# Mutating a minibinder against a TraR/DksA zinc finger protein

The surface that the binder covers is mostly helical, with a few adjoining loops, and it mixes nonpolar side chains with charged and polar ones. It belongs to the target, a TraR/DksA C4-type zinc finger protein from Streptosporangiales. Every structure and binding effect described here is predicted by computation, not measured.

Target sequence: MVVRRSPVPGTHDRVTEQQSAAESLAADRADTLDRLAGLERERAAIIESSAAGTDDEHDPEGATLAFERQHLAALVSQARRHLAQIDAAMLRLAEGTYGECENCGRPISAARLAARPVTTSCINCASSR

Starting binder, a helical design of 68 residues: SEEERLIFQEMMRDEPLMQFLRSLRQARAAGNRAGVRVLLRLLRLYMGQMTRNQVRIFRAFAPEFLRQ

Each step makes one mutation in the parent sequence, meaning the best design so far, and is judged against that parent.

## Step 1: Glu10Thr

The Glu10Thr mutant looks like a setback for predicted binding. In the binder's first helix, a long acidic side chain gives way to a short, neutral, branched one. Neither version can be placed reliably on the target, so contacts cannot explain the loss. Glu10 stays.

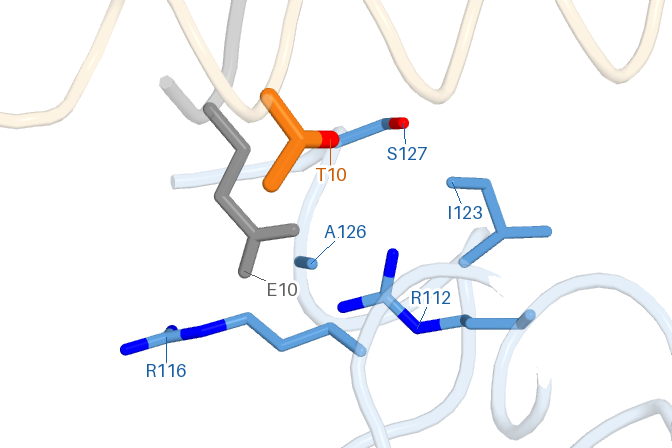
Binder Glu10Thr, with the old side chain in gray, the new one in orange, and target Arg112, Arg116, Ile123, Ala126 and Ser127 in blue. Dashes in these pictures mark polar contacts in a single prediction; the text counts only contacts that most of the models share.

## Step 2: Ser23Leu

Ser23Leu leaves the binder's predicted hold on the target looser than that of the parent sequence. Leucine adds nonpolar bulk where the second helix has a small hydroxyl side chain. The binding geometry is uncertain before and after, which leaves the cause open. Ser23 is retained.

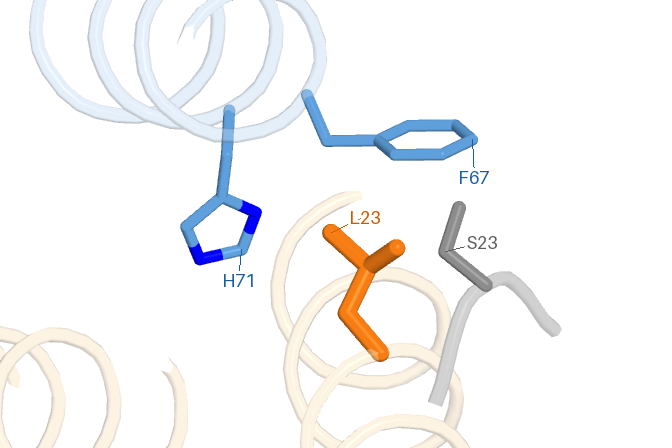
Binder Ser23Leu with target Phe67 and His71.

## Step 3: Glu10Tyr

In this model, Glu10Tyr appears to leave the binder worse at binding the target. Again there is no dependable interface to inspect. A large aromatic residue and a small branched one both lose to glutamate, which suggests that the missing charge matters more than size. The mutation is dropped.

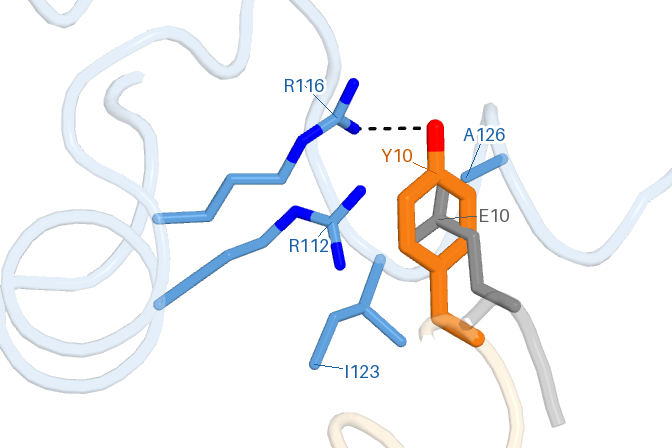
Binder Glu10Tyr with target Arg112, Arg116, Ile123 and Ala126.

## Step 4: Asn32Asp

For predicted binding, Asn32Asp puts the binder about on par with the parent sequence. It adds a negative charge to a binder loop with little change in shape. The parent's placement is unresolved, and in the mutant Asp32 makes no lasting contact with the target, which fits a neutral result. Asn32 stays.

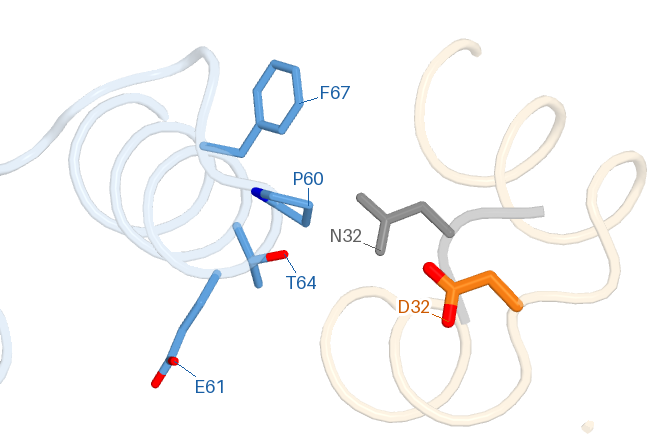
Binder Asn32Asp with target Pro60, Glu61, Thr64 and Phe67.

## Step 5: Tyr46Val

Tyr46Val seems binding-neutral in the prediction. It trades an aromatic ring and its hydroxyl in the binder's third helix for a small nonpolar group. Neither design settles convincingly on the target, so the tie says little about what this position needs. The parent sequence is unchanged.

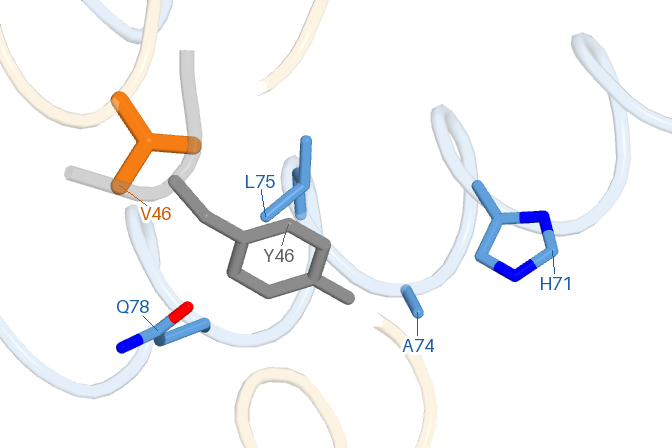
Binder Tyr46Val with target His71, Ala74, Leu75 and Gln78.

## Step 6: Tyr46Gln

Predicted affinity is roughly maintained following Tyr46Gln. The new glutamine rests against target Leu75 and hydrogen-bonds to target Gln78, a natural pairing of amides. The parent offers no trustworthy contacts for comparison, and with no overall gain the binder keeps Tyr46.

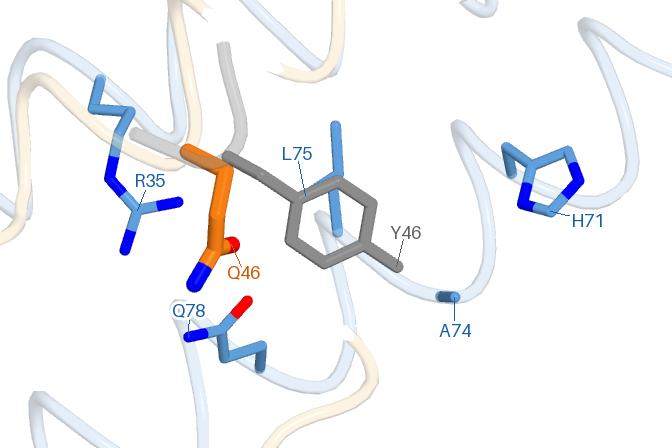
Binder Tyr46Gln with target Arg35, His71, Ala74, Leu75 and Gln78.

## Step 7: Asn53Thr

The Asn53Thr mutant looks like a large improvement in predicted binding. Whereas the parent has no well-defined position on the target, the mutant sets Thr53, in its fourth helix, against target Ala114 and Ala115. These alanines offer a low, nonpolar surface, which plausibly suits the methyl group of threonine better than the polar amide of asparagine. This mutant becomes the parent sequence.

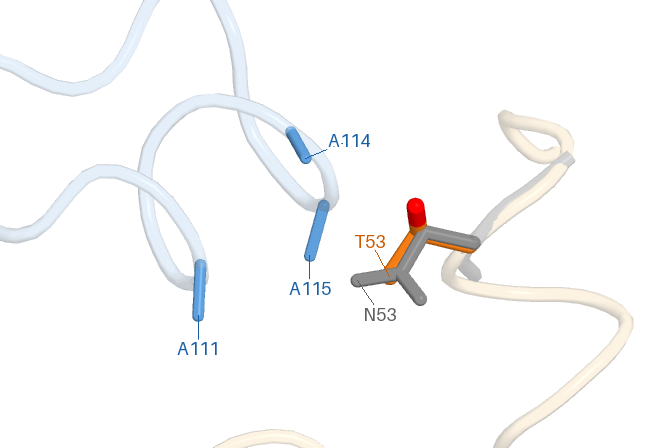
Binder Asn53Thr with target Ala111, Ala114 and Ala115.

## Step 8: Leu39Phe

Leu39Phe leaves the modelled hold on the target far looser. Binder Leu39, in the third helix, has no consistent partner in this parent. Phenylalanine reaches target Phe67, and binder Tyr46 gains packing and a hydrogen bond with target Gln78. These additions do not explain the loss, although the rigid ring may be hard to accommodate. Extra contacts need not make a better design, and the leucine stays.

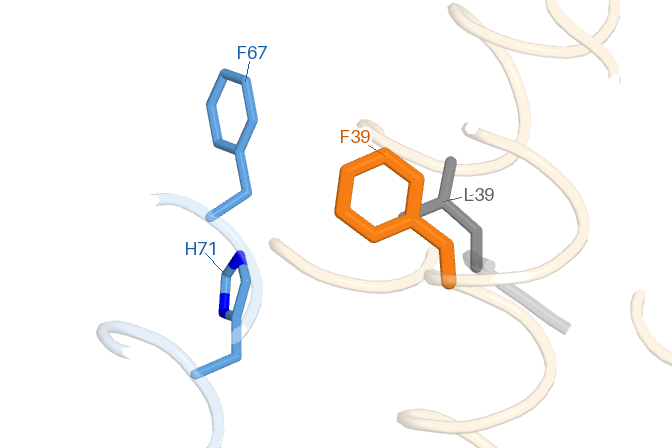
Binder Leu39Phe with target Phe67 and His71.

## Step 9: Glu10Gln

In this model, Glu10Gln appears to make the binder far worse at binding. In the parent sequence, Glu10 forms salt bridges with target Arg112 and Arg116 and lies against the latter. With glutamine, the binder no longer has a reliable placement. Glutamine keeps nearly the same shape but lacks the charge, so this result, together with those for threonine and tyrosine, points to a need for an acid here. Glu10 is kept.

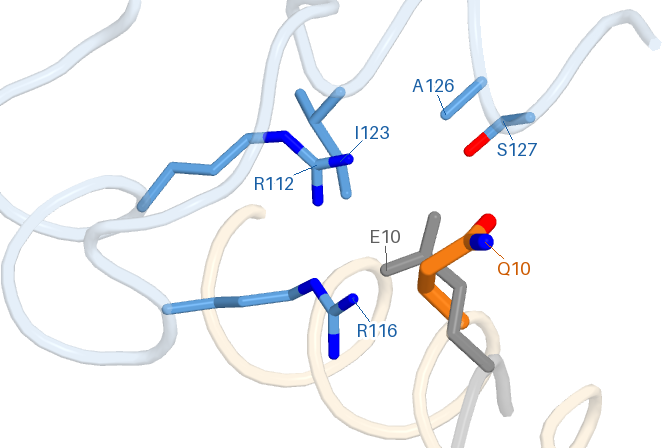
Binder Glu10Gln with target Arg112, Arg116, Ile123, Ala126 and Ser127.

## Step 10: Thr51Ser

In terms of predicted binding, Thr51Ser makes the binder superior to the parent sequence. In the loop before the fourth helix, either residue touches target Ala115 and hydrogen-bonds to its backbone, but serine gives up a contact with target Pro117. Elsewhere, binder Val38 parts from target Thr64, and binder Gln54 loses its hydrogen bond to the target Ala115 backbone.

Lost contacts do not account for a gain. Possibly, shedding the methyl group while keeping the hydroxyl lets the loop sit more comfortably. Ser51 joins Thr53 in the parent sequence.

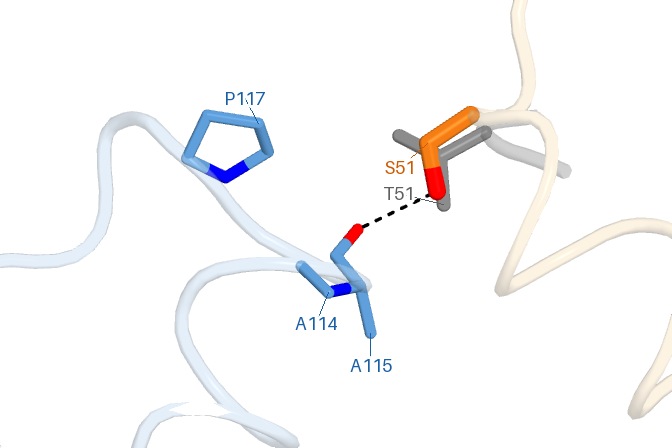
Binder Thr51Ser with target Ala114, Ala115 and Pro117.

## Step 11: Gln49Trp

Gln49Trp seems to hurt predicted binding badly. Gln49, in the third helix, lies against target Arg35 and Leu75 and hydrogen-bonds to the Leu75 backbone. Tryptophan keeps Arg35 but exchanges Leu75 for target Gln78 and Ala79.

The effects spread. Binder Pro16 meets target Gln78, while binder Ser23 and Gln54 gain hydrogen bonds to target His71 and the Ala115 backbone, respectively. However, binder Leu45 loses target Leu75, and binder Tyr46 loses its packing and hydrogen bond with target His71. The bulky indole probably disturbs the seating of the third helix. Gln49 stays.

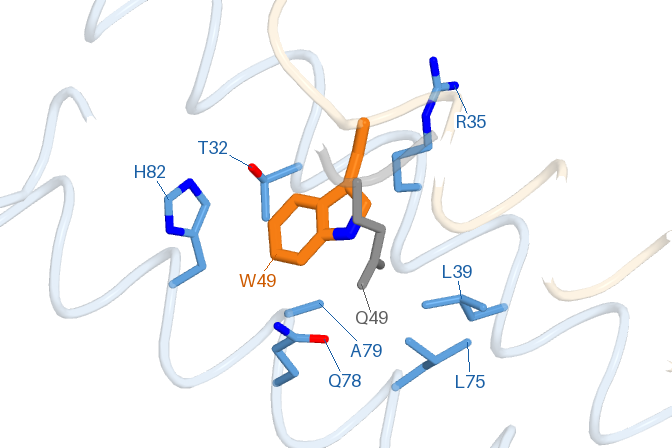
Binder Gln49Trp with target residues including Arg35, Leu75, Gln78 and Ala79.

## Step 12: Gly48Ser

Computed affinity decreases following Gly48Ser. Gly48, in the third helix, hydrogen-bonds to target Arg35 through its backbone. Serine also bonds to that arginine and presses against it, but neighbouring binder Gln49 loses both its packing and its hydrogen bond with target Leu75. Even a small side chain may be enough to shift this end of the helix. The glycine is retained.

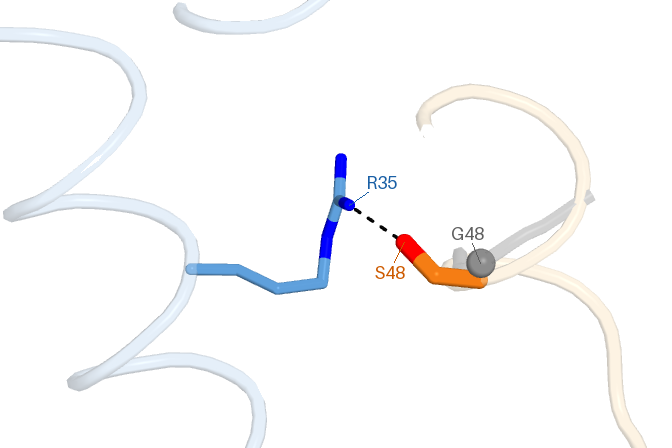
Binder Gly48Ser with target Arg35.

## Step 13: Arg41Val

The Arg41Val mutant looks like a long step backward in predicted binding. Arg41 extends from the third helix to form salt bridges with target Glu42 and Glu68. Valine has neither the reach nor the charge to do so, and the mutant's position on the target becomes uncertain. The arginine therefore seems to be an anchor, and it stays.

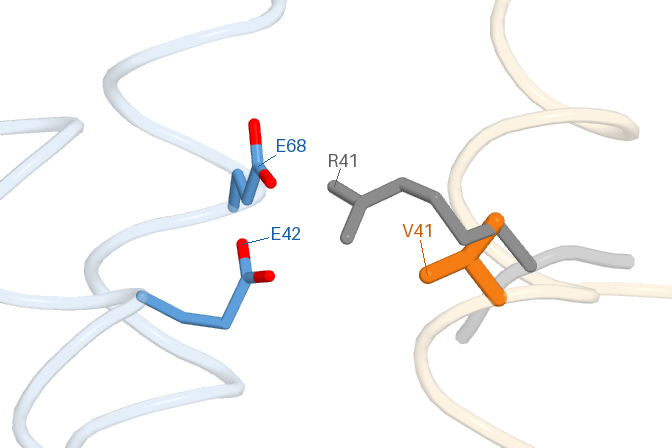
Binder Arg41Val with target Glu42 and Glu68.

## Step 14: Thr53Lys

Thr53Lys leaves the binder's expected grip far looser than the parent's. Threonine fits against target Ala114 and Ala115, whereas the lysine mutant has no clear binding geometry. A long, charged side chain is probably a poor match for this small nonpolar patch, consistent with polar asparagine also faring much worse than threonine. Thr53 is kept.

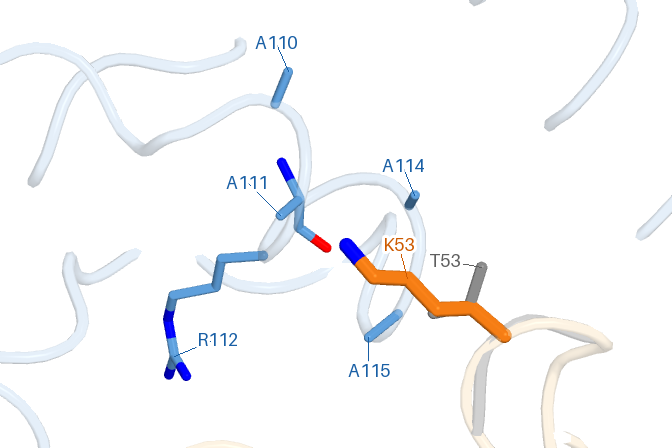
Binder Thr53Lys, overlaid on the earlier design's pose, with target Ala110, Ala111, Arg112, Ala114 and Ala115.

## Step 15: Phe20Val

In this model, Phe20Val appears to leave the binder far better at binding the target. Both side chains contact target His71 from the second helix. With valine, binder Asp14 gains a hydrogen bond to target Gln78, while binder Gln49 loses its bond to the target Leu75 backbone. One reading is that the smaller residue relieves crowding at His71 and lets nearby parts of the binder settle. Val20 is carried forward with Ser51 and Thr53.

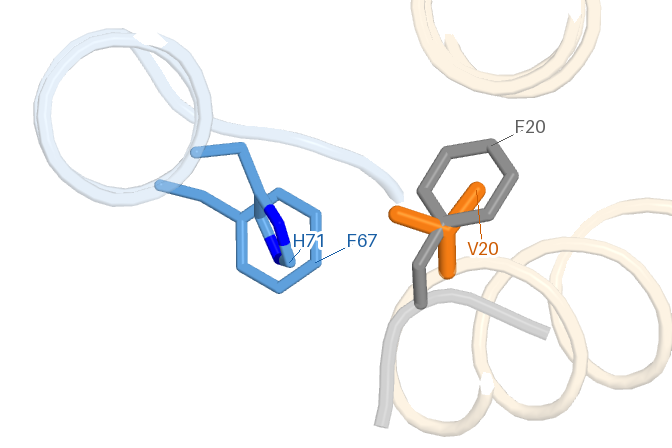
Binder Phe20Val with target Phe67 and His71.

## Step 16: Glu3Asp

As to binding, Glu3Asp is predicted to be about level with the parent sequence. Glu3, early in the first helix, hydrogen-bonds to target Ser109, and the shorter aspartate touches target Ala111 instead. That hydrogen bond seems dispensable, at least while the charge is preserved. The parent keeps Glu3.

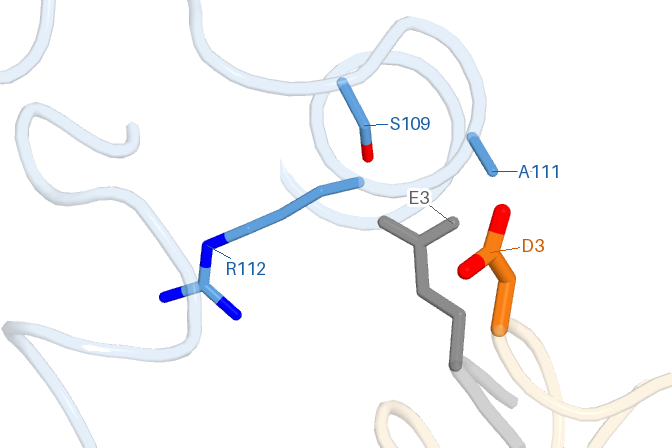
Binder Glu3Asp with target Ser109, Ala111 and Arg112.

## Step 17: Gln54Val

Predicted affinity falls sharply following Gln54Val. Either residue contacts target Ala115 from the fourth helix, so the local contact does not explain the drop. Farther away, binder Tyr46 stops leaning on target His71, and binder Gln49 loses a hydrogen bond to target Gln78. Valine branches close to the backbone and suits helices less well, so it may alter how the third and fourth helices meet the target. Gln54 stays.

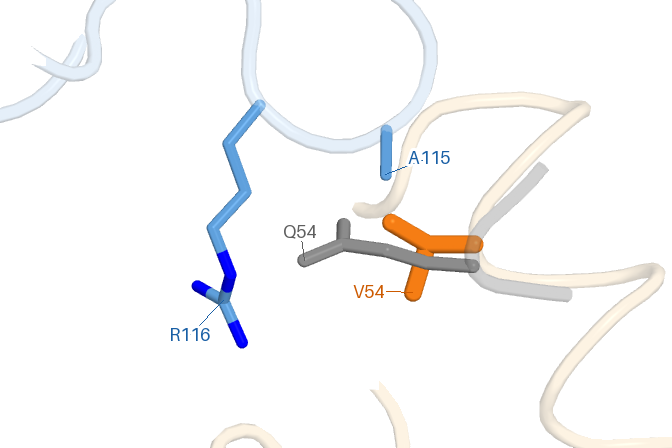
Binder Gln54Val with target Ala115 and Arg116.

## The design with Phe20Val, Thr51Ser and Asn53Thr

The best design of the series carries these three mutations. It ranks far above the start in predicted binding, and its interface is modelled with confidence.

Final sequence: SEEERLIFQEMMRDEPLMQVLRSLRQARAAGNRAGVRVLLRLLRLYMGQMSRTQVRIFRAFAPEFLRQ

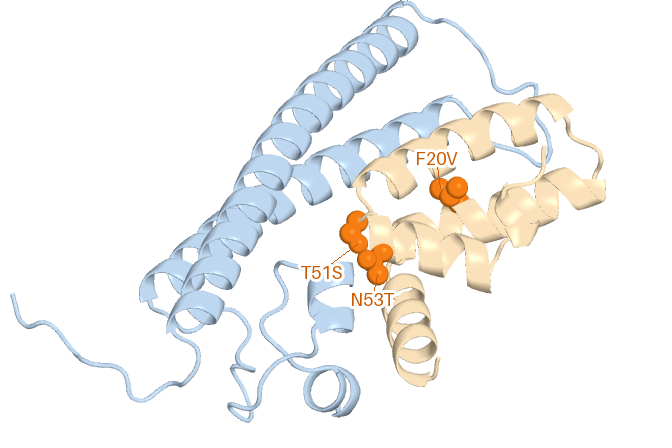
The whole final complex, with the target in pale blue, the binder in pale orange and the side chains that differ from the start as orange spheres.

## What this target wants from a binder

The predictions favor complementary charges: an acid at binder position 10 facing target Arg112 and Arg116, and a long basic residue at position 41 facing target Glu42 and Glu68. They also favor compact side chains where the binder meets target His71 and the Ala114–Ala115 patch, namely valine at 20, serine at 51 and threonine at 53.

The binder's third helix carries much of the remaining interface. In the final model, its Val38, Leu39, Leu42, Leu45 and Tyr46 cover a surface that includes target Leu39, Phe67, His71 and Leu75, although their individual contributions are not established. Near target Arg35, the predictions prefer glycine at 48 and a slender, hydrogen-bonding glutamine at 49.

The changes to avoid, on these predictions, are removing the charge at binder position 10 or 41, adding bulk at 39, 48 or 49, and placing lysine at 53 or valine at 54. A new contact is best judged alongside what happens across the rest of the interface.